The target is a thioesterase of the PaaI family from the Terrabacteria group, or possibly one domain of it, with the sequence: MDVSGLNTRSKGRLPGLIGIEIVESANEKLVSKLDIRDELLAPNGYLHAASVIALADTTCGYGCVLNFKPDVASFTTVELKANFIGTARKGTIFCHAERIHSGKTTEVWDARVSDAETGKLIALFRCTQMLLYRRESSEKSN

The binder is a nanobody, and the starting design is: QVQLVESGGGLVQVGGSLRLSCVVSGSVSKLNYVGWYRQAPGKRREMVADIRSSGRTKYAGSVKGRFTISRDNAKKTSYLQMNNVKPEDTGVYYCRLIRFSDYWGQGTQVTVSS

Residues are numbered sequentially along each chain, not by an antibody scheme. The site consists mainly of strands, where the target's hydrophobic Val23, Val31 and Phe94 lie among the charged Glu21, Glu24, Lys33 and Asp35. Neighbouring loops add Gly19, Ala116 and Glu117. Nothing here is measured: all structures and binding effects are computational predictions.

The first design makes the swap I98V in the nanobody's CDR3, and computed binding goes up. Ile98 rests against the target's Val23 and Phe94, whereas valine, one carbon smaller, keeps only Phe94. A lost contact does not explain a gain, though the smaller side chain may fit more easily. This design becomes the running best.

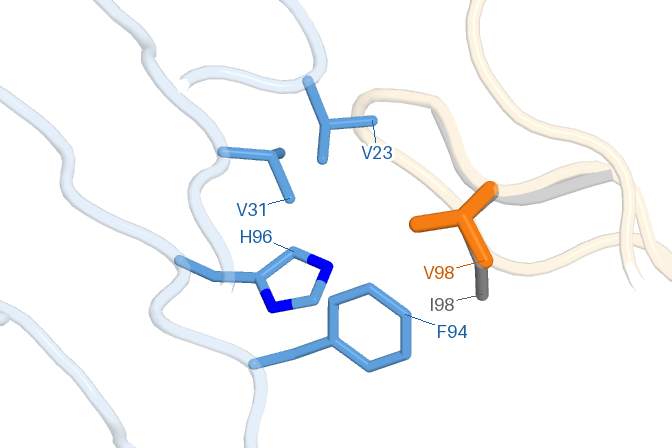
I98V near the target's Val23, Val31, Phe94 and His96, with the old side chain gray, the new one orange and target residues blue. Only one of the repeated predictions is pictured each time, with dashes for its possible hydrogen bonds; some don't hold up in repeat predictions, and the text doesn't count them.

With K58R, R96K and V98F together, computed binding goes down sharply, and no reliable complex is predicted. In the running best, Lys58 of CDR2 pairs with the target's Asp35 and hydrogen-bonds to Thr92, while Arg96 of CDR3 bonds to the backbone of Ala116. The swaps preserve charge but alter reach, and phenylalanine could crowd Phe94. None can be blamed individually.

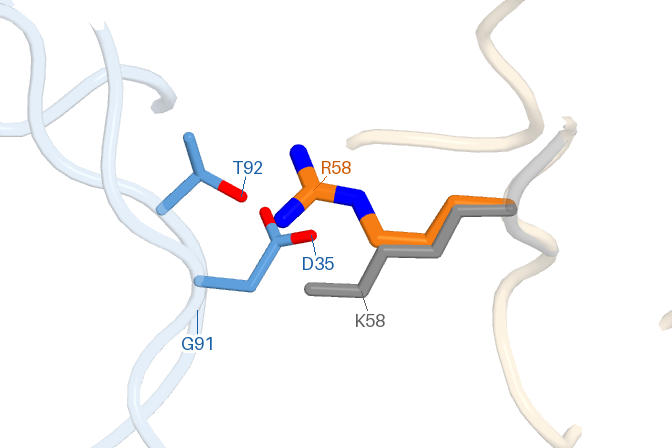
K58R beside the target's Asp35, Gly91 and Thr92, overlaid on the earlier design's pose.

The CDR1 swap Y33S sends computed binding far down. Tyr33 lies against the target's Val23, Lys33 and Phe94, and with serine the nanobody has no dependable placement. Serine retains a hydroxyl, so the missing ring is probably what matters.

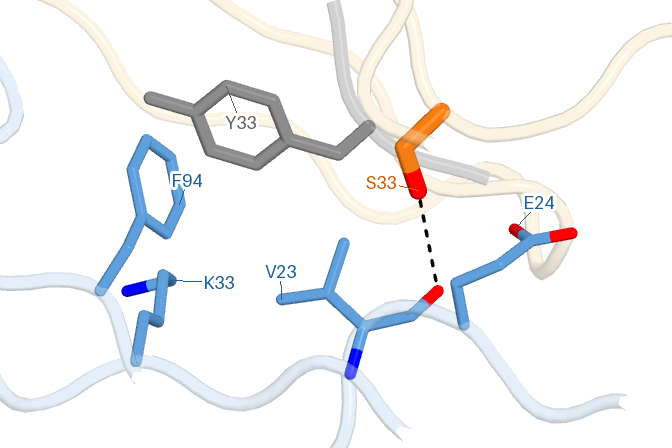
Y33S with the target's Val23, Glu24, Lys33 and Phe94.

Combining S54R, R56Q and R99Q also takes computed binding down steeply, leaving the pose uncertain. Ser54 in CDR2 only grazes the target's Glu21, but Arg56 forms a salt bridge with it, as Arg99 in CDR3 does with Glu24. Neutral glutamines cannot maintain those bridges, a plausible cost that cannot be separated from that of the bulky new Arg54.

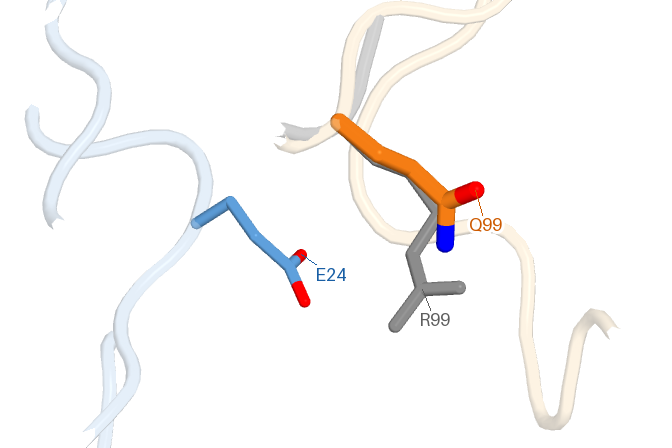
R99Q next to the target's Glu24.

For N32S, V98Y and R99K, computed binding goes down heavily, with no trustworthy pose. Asn32 in CDR1 and Arg99 both hold the target's Glu24, by a hydrogen bond and a salt bridge respectively. Their replacements may meet it less well, or tyrosine may be too large beside Phe94.

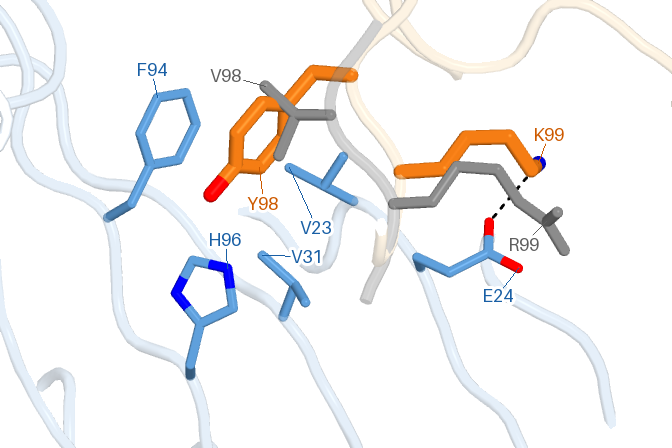
V98Y and R99K among the target's Val23, Glu24, Val31, Phe94 and His96.

Y33W brings computed binding down by a wide margin. Tryptophan touches the target's Val23, Lys33 and Phe94 just as tyrosine does, so the contacts offer no explanation. Taken with the serine result, this suggests a position sensitive to exact size and shape.

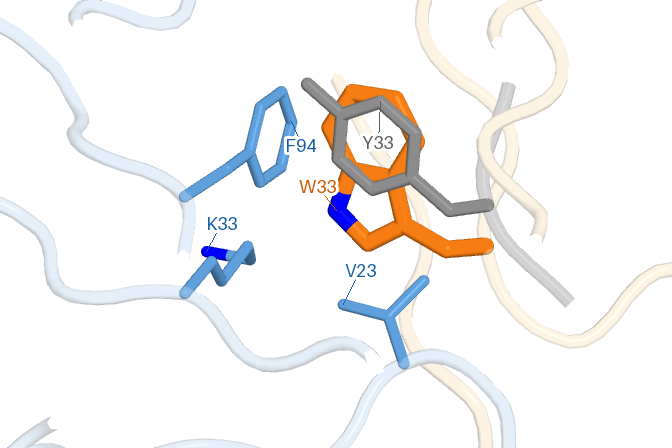
Y33W against the target's Val23, Lys33 and Phe94.

When Y33G, R52Q and F100Y are combined, computed binding goes far down and the complex cannot be modelled with confidence. Glycine removes the Tyr33 ring, and glutamine removes a CDR2 charge that pairs with the target's Glu21 and Asp35. Tyrosine adds a hydroxyl to Phe100, the CDR3 residue spread over target residues 24–26 and 29–31. Given Y33S, losing the ring could suffice, so little is learned about the other swaps.

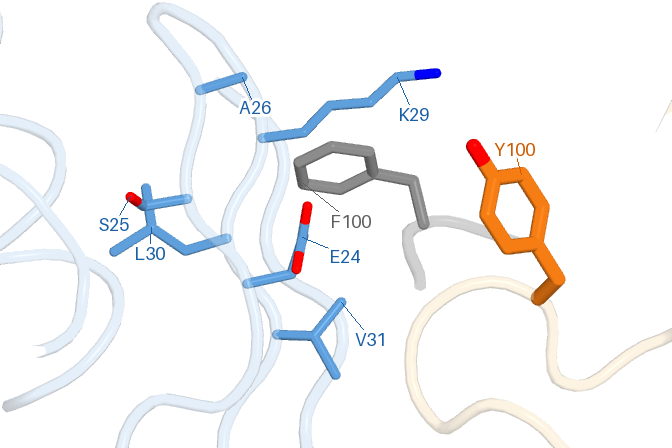
F100Y, overlaid on the earlier design's pose, with the target's Glu24, Ser25, Ala26, Lys29, Leu30 and Val31.

With R52S alone, computed binding goes up. Arg52 bridges to the target's Glu21 and Asp35, but it also presses a positive charge close to Lys33. Serine simply hydrogen-bonds to Glu21. Elsewhere, the nanobody's Ser53 gains hydrogen bonds to Asn7 and the Ile22 backbone, and its Asn32 settles against Val23, although framework Met47 stops packing against Glu117. Relief from repulsion and crowding may outweigh the lost salt bridges. The swap joins I98V in the running best.

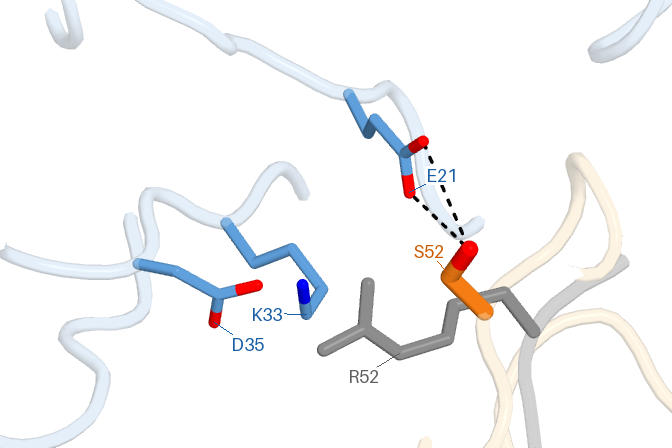
R52S near the target's Glu21, Lys33 and Asp35.

A design with S53N, R56V and F100R sees computed binding go down markedly. Asn53 exchanges serine's hydrogen bonds for a backbone bond to the target's Glu21 and contact with Val3. Val56 makes no lasting contact, and both the Arg56 salt bridge and Ser54's hydrogen bond to Glu21 disappear. Arg100 touches only Glu24 and Ala26, abandoning much of the surface that phenylalanine covers, including Leu30 and Val31. Any of these losses could contribute.

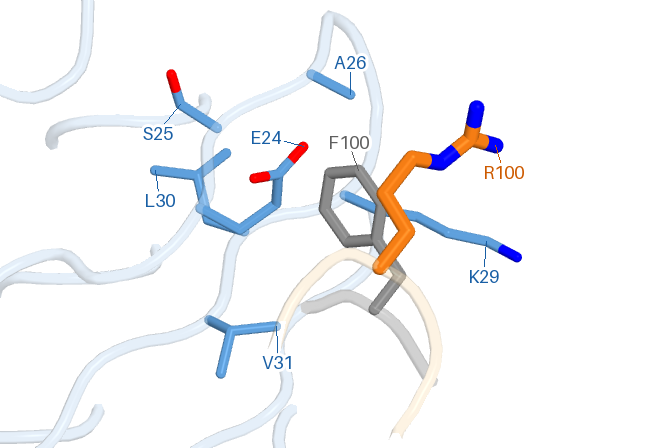
F100R with the target's Glu24, Ser25, Ala26, Lys29, Leu30 and Val31.

After S29T in CDR1, computed binding stays about level. Neither serine nor threonine engages the target consistently, so the added methyl group presumably has little to act on. The running best keeps Ser29.

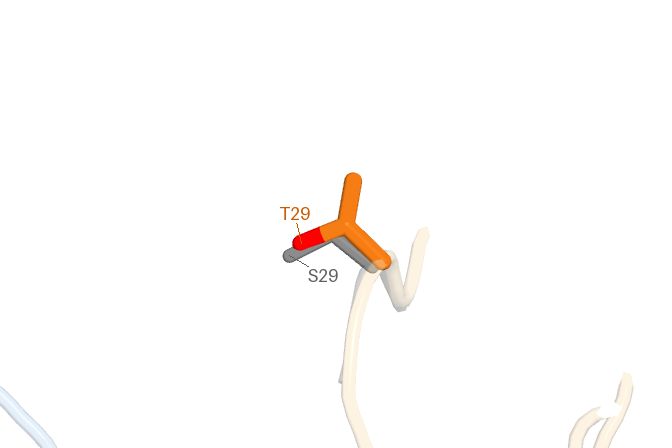
S29T, with no target residue near enough to be drawn.

The swaps K30S, S52V and S53G come together, and computed binding goes up. Lys30 in CDR1 only brushes the target's Asp2, and serine there has no stable contact. Val52 trades a hydrogen bond for packing against Glu21 and Lys33, whose carbon stems can accommodate a small hydrophobic group. Gly53 gives up serine's hydrogen bonds and just skims Glu21.

Nearby contacts rearrange as well. The nanobody's Asp50 gains a salt bridge to the target's Lys33, Arg56 bonds to the Gly19 backbone, and Lys58 packs against Gly91. Meanwhile, Asn32 loses its hydrogen bonds to Val23 and Glu24, and Lys58 its salt bridge to Asp35. CDR2 may be seating more favorably, but no single swap can take the credit. All three pass into the running best.

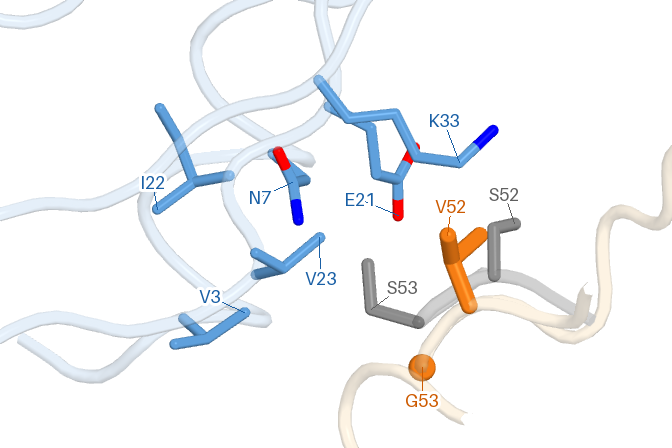
S52V and S53G with the target's Val3, Asn7, Glu21, Ile22, Val23 and Lys33.

Under Y33E, computed binding goes down greatly, and no credible pose emerges. Glutamate might seem a natural partner for the target's Lys33, but it would also place a charge against Val23 and Phe94, which probably need the tyrosine ring as cover.

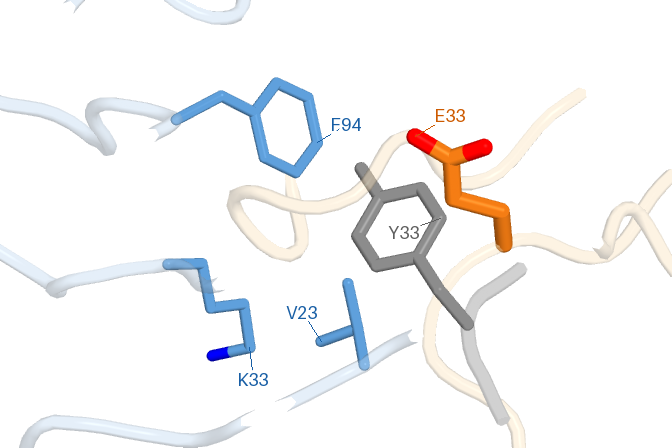
Y33E beside the target's Val23, Lys33 and Phe94.

D50S in CDR2 moves computed binding down. Asp50 pairs with the target's Lys33 despite lying near the like-charged Asp35, while serine has no persistent partner. The nanobody's Val52 and Ser54 also lose hold of Glu21, and Asn32 leaves Val3 and regains its bond to Glu24. The salt bridge seems worth more than the repulsion costs.

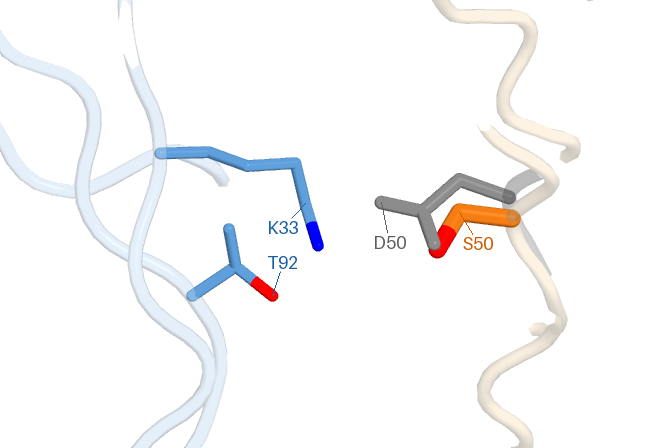
D50S near the target's Lys33 and Thr92.

Computed binding goes down substantially with R99W. Tryptophan still lies against the target's Glu24 and hydrogen-bonds to it, but cannot form arginine's salt bridge. The CDR2 contacts with Gly19 and Gly91 vanish too, while Asn32 bonds to Glu24 and Met47 packs against Glu117. A hydrogen bond appears to be a poor substitute for the charge pair.

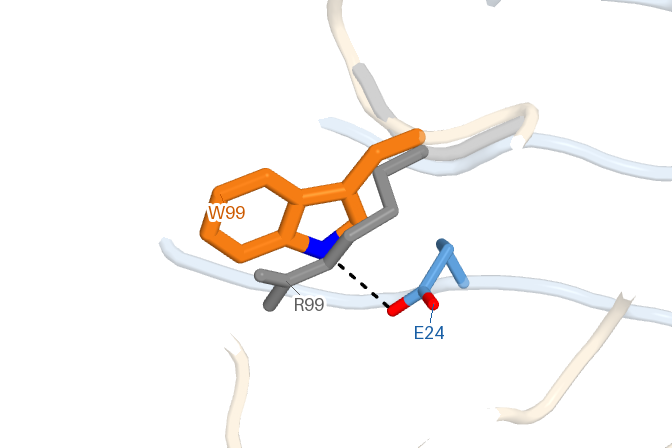
R99W next to the target's Glu24.

Together, Y33V, D50R and V52A drive computed binding far down, and the nanobody's position becomes unresolved. Valine removes the ring over the target's Val23 and Phe94, arginine would confront Lys33 with a like charge, and alanine offers less surface to Glu21 and Lys33. The first two echo earlier losses, but their shares are unknown.

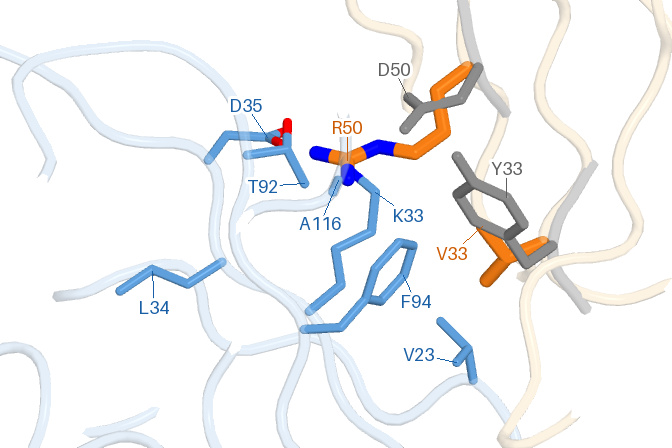
Y33V and D50R, overlaid on the earlier design's pose, near the target's Val23, Lys33, Asp35 and Phe94.

With N32K, V98G and F100M, computed binding goes down severely, again without a convincing pose. Lysine brings a charge where Asn32 rests on the target's Val3 and Val23. Glycine leaves no side chain for Phe94, and flexible methionine replaces the flat Phe100 ring. Weaker hydrophobic packing is a reasonable guess, though no swap is isolated.

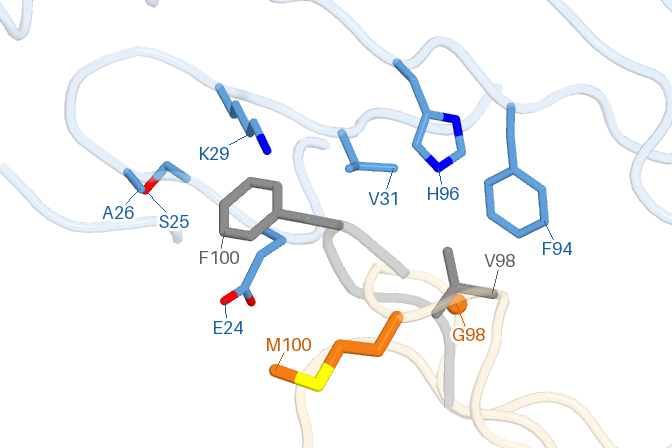
F100M and V98G, overlaid on the earlier design's pose, near the target's Glu24, Ala26, Lys29, Val31 and Phe94.

The swap D50Y takes computed binding a long way down. Tyrosine packs against and hydrogen-bonds to both Lys33 and Asp35 of the target, and Asn32 recovers its bonds to Val23 and Glu24. Yet the salt bridge is gone, along with the CDR2 contacts to Gly19 and Gly91. As with serine, the missing negative charge probably matters, and the ring's bulk may add to the cost.

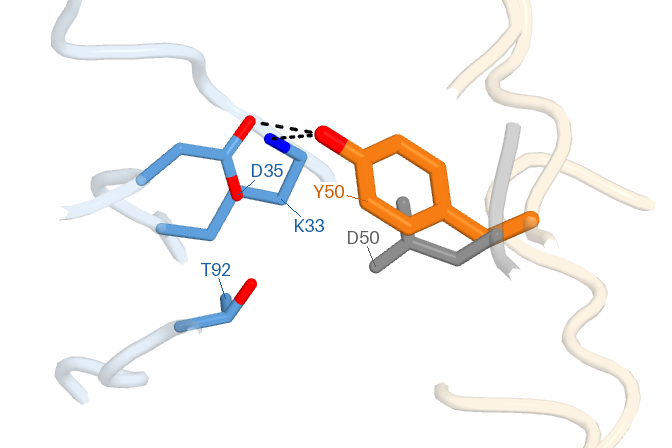
D50Y with the target's Lys33, Asp35 and Thr92.

The best design overall carries K30S, R52V, S53G and I98V. Its interface is modelled with confidence, and its computed binding is far above that of the start. Its sequence is: QVQLVESGGGLVQVGGSLRLSCVVSGSVSSLNYVGWYRQAPGKRREMVADIVGSGRTKYAGSVKGRFTISRDNAKKTSYLQMNNVKPEDTGVYYCRLVRFSDYWGQGTQVTVSS

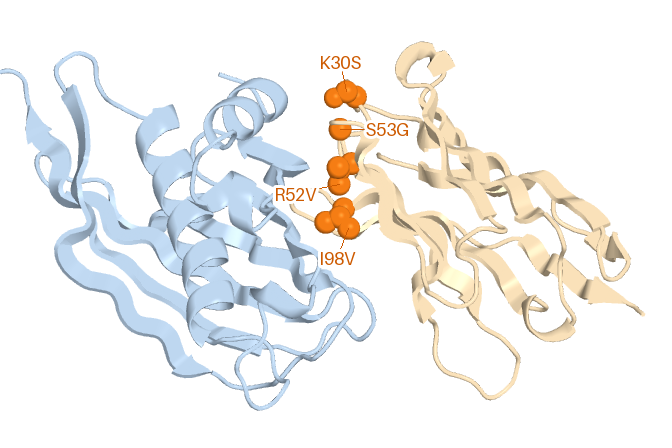
The whole final complex, with the target pale blue, the nanobody pale orange and side chains that differ from the start as orange spheres.

For this target, the predictions favor a closely fitted hydrophobic patch flanked by matched charges. On the nanobody, Tyr33 covers the target's Val23, Lys33 and Phe94, and valine is preferred to isoleucine at position 98, against Phe94. Position 50 wants a negative charge for Lys33, and position 99 an arginine for Glu24. Position 52 does best small and uncharged, with valine favored in the company of Ser30 and Gly53. Phe100 over the patch around Val31, Arg56 at Glu21 and Arg96 at the Ala116 backbone are worth retaining, although they are only ever changed in combination. The predictions argue against shrinking, enlarging or charging Tyr33, crowding the target's Lys33 with a positive side chain, and trading the salt bridges at positions 50 and 99 for aromatic bulk, even when it brings new hydrogen bonds.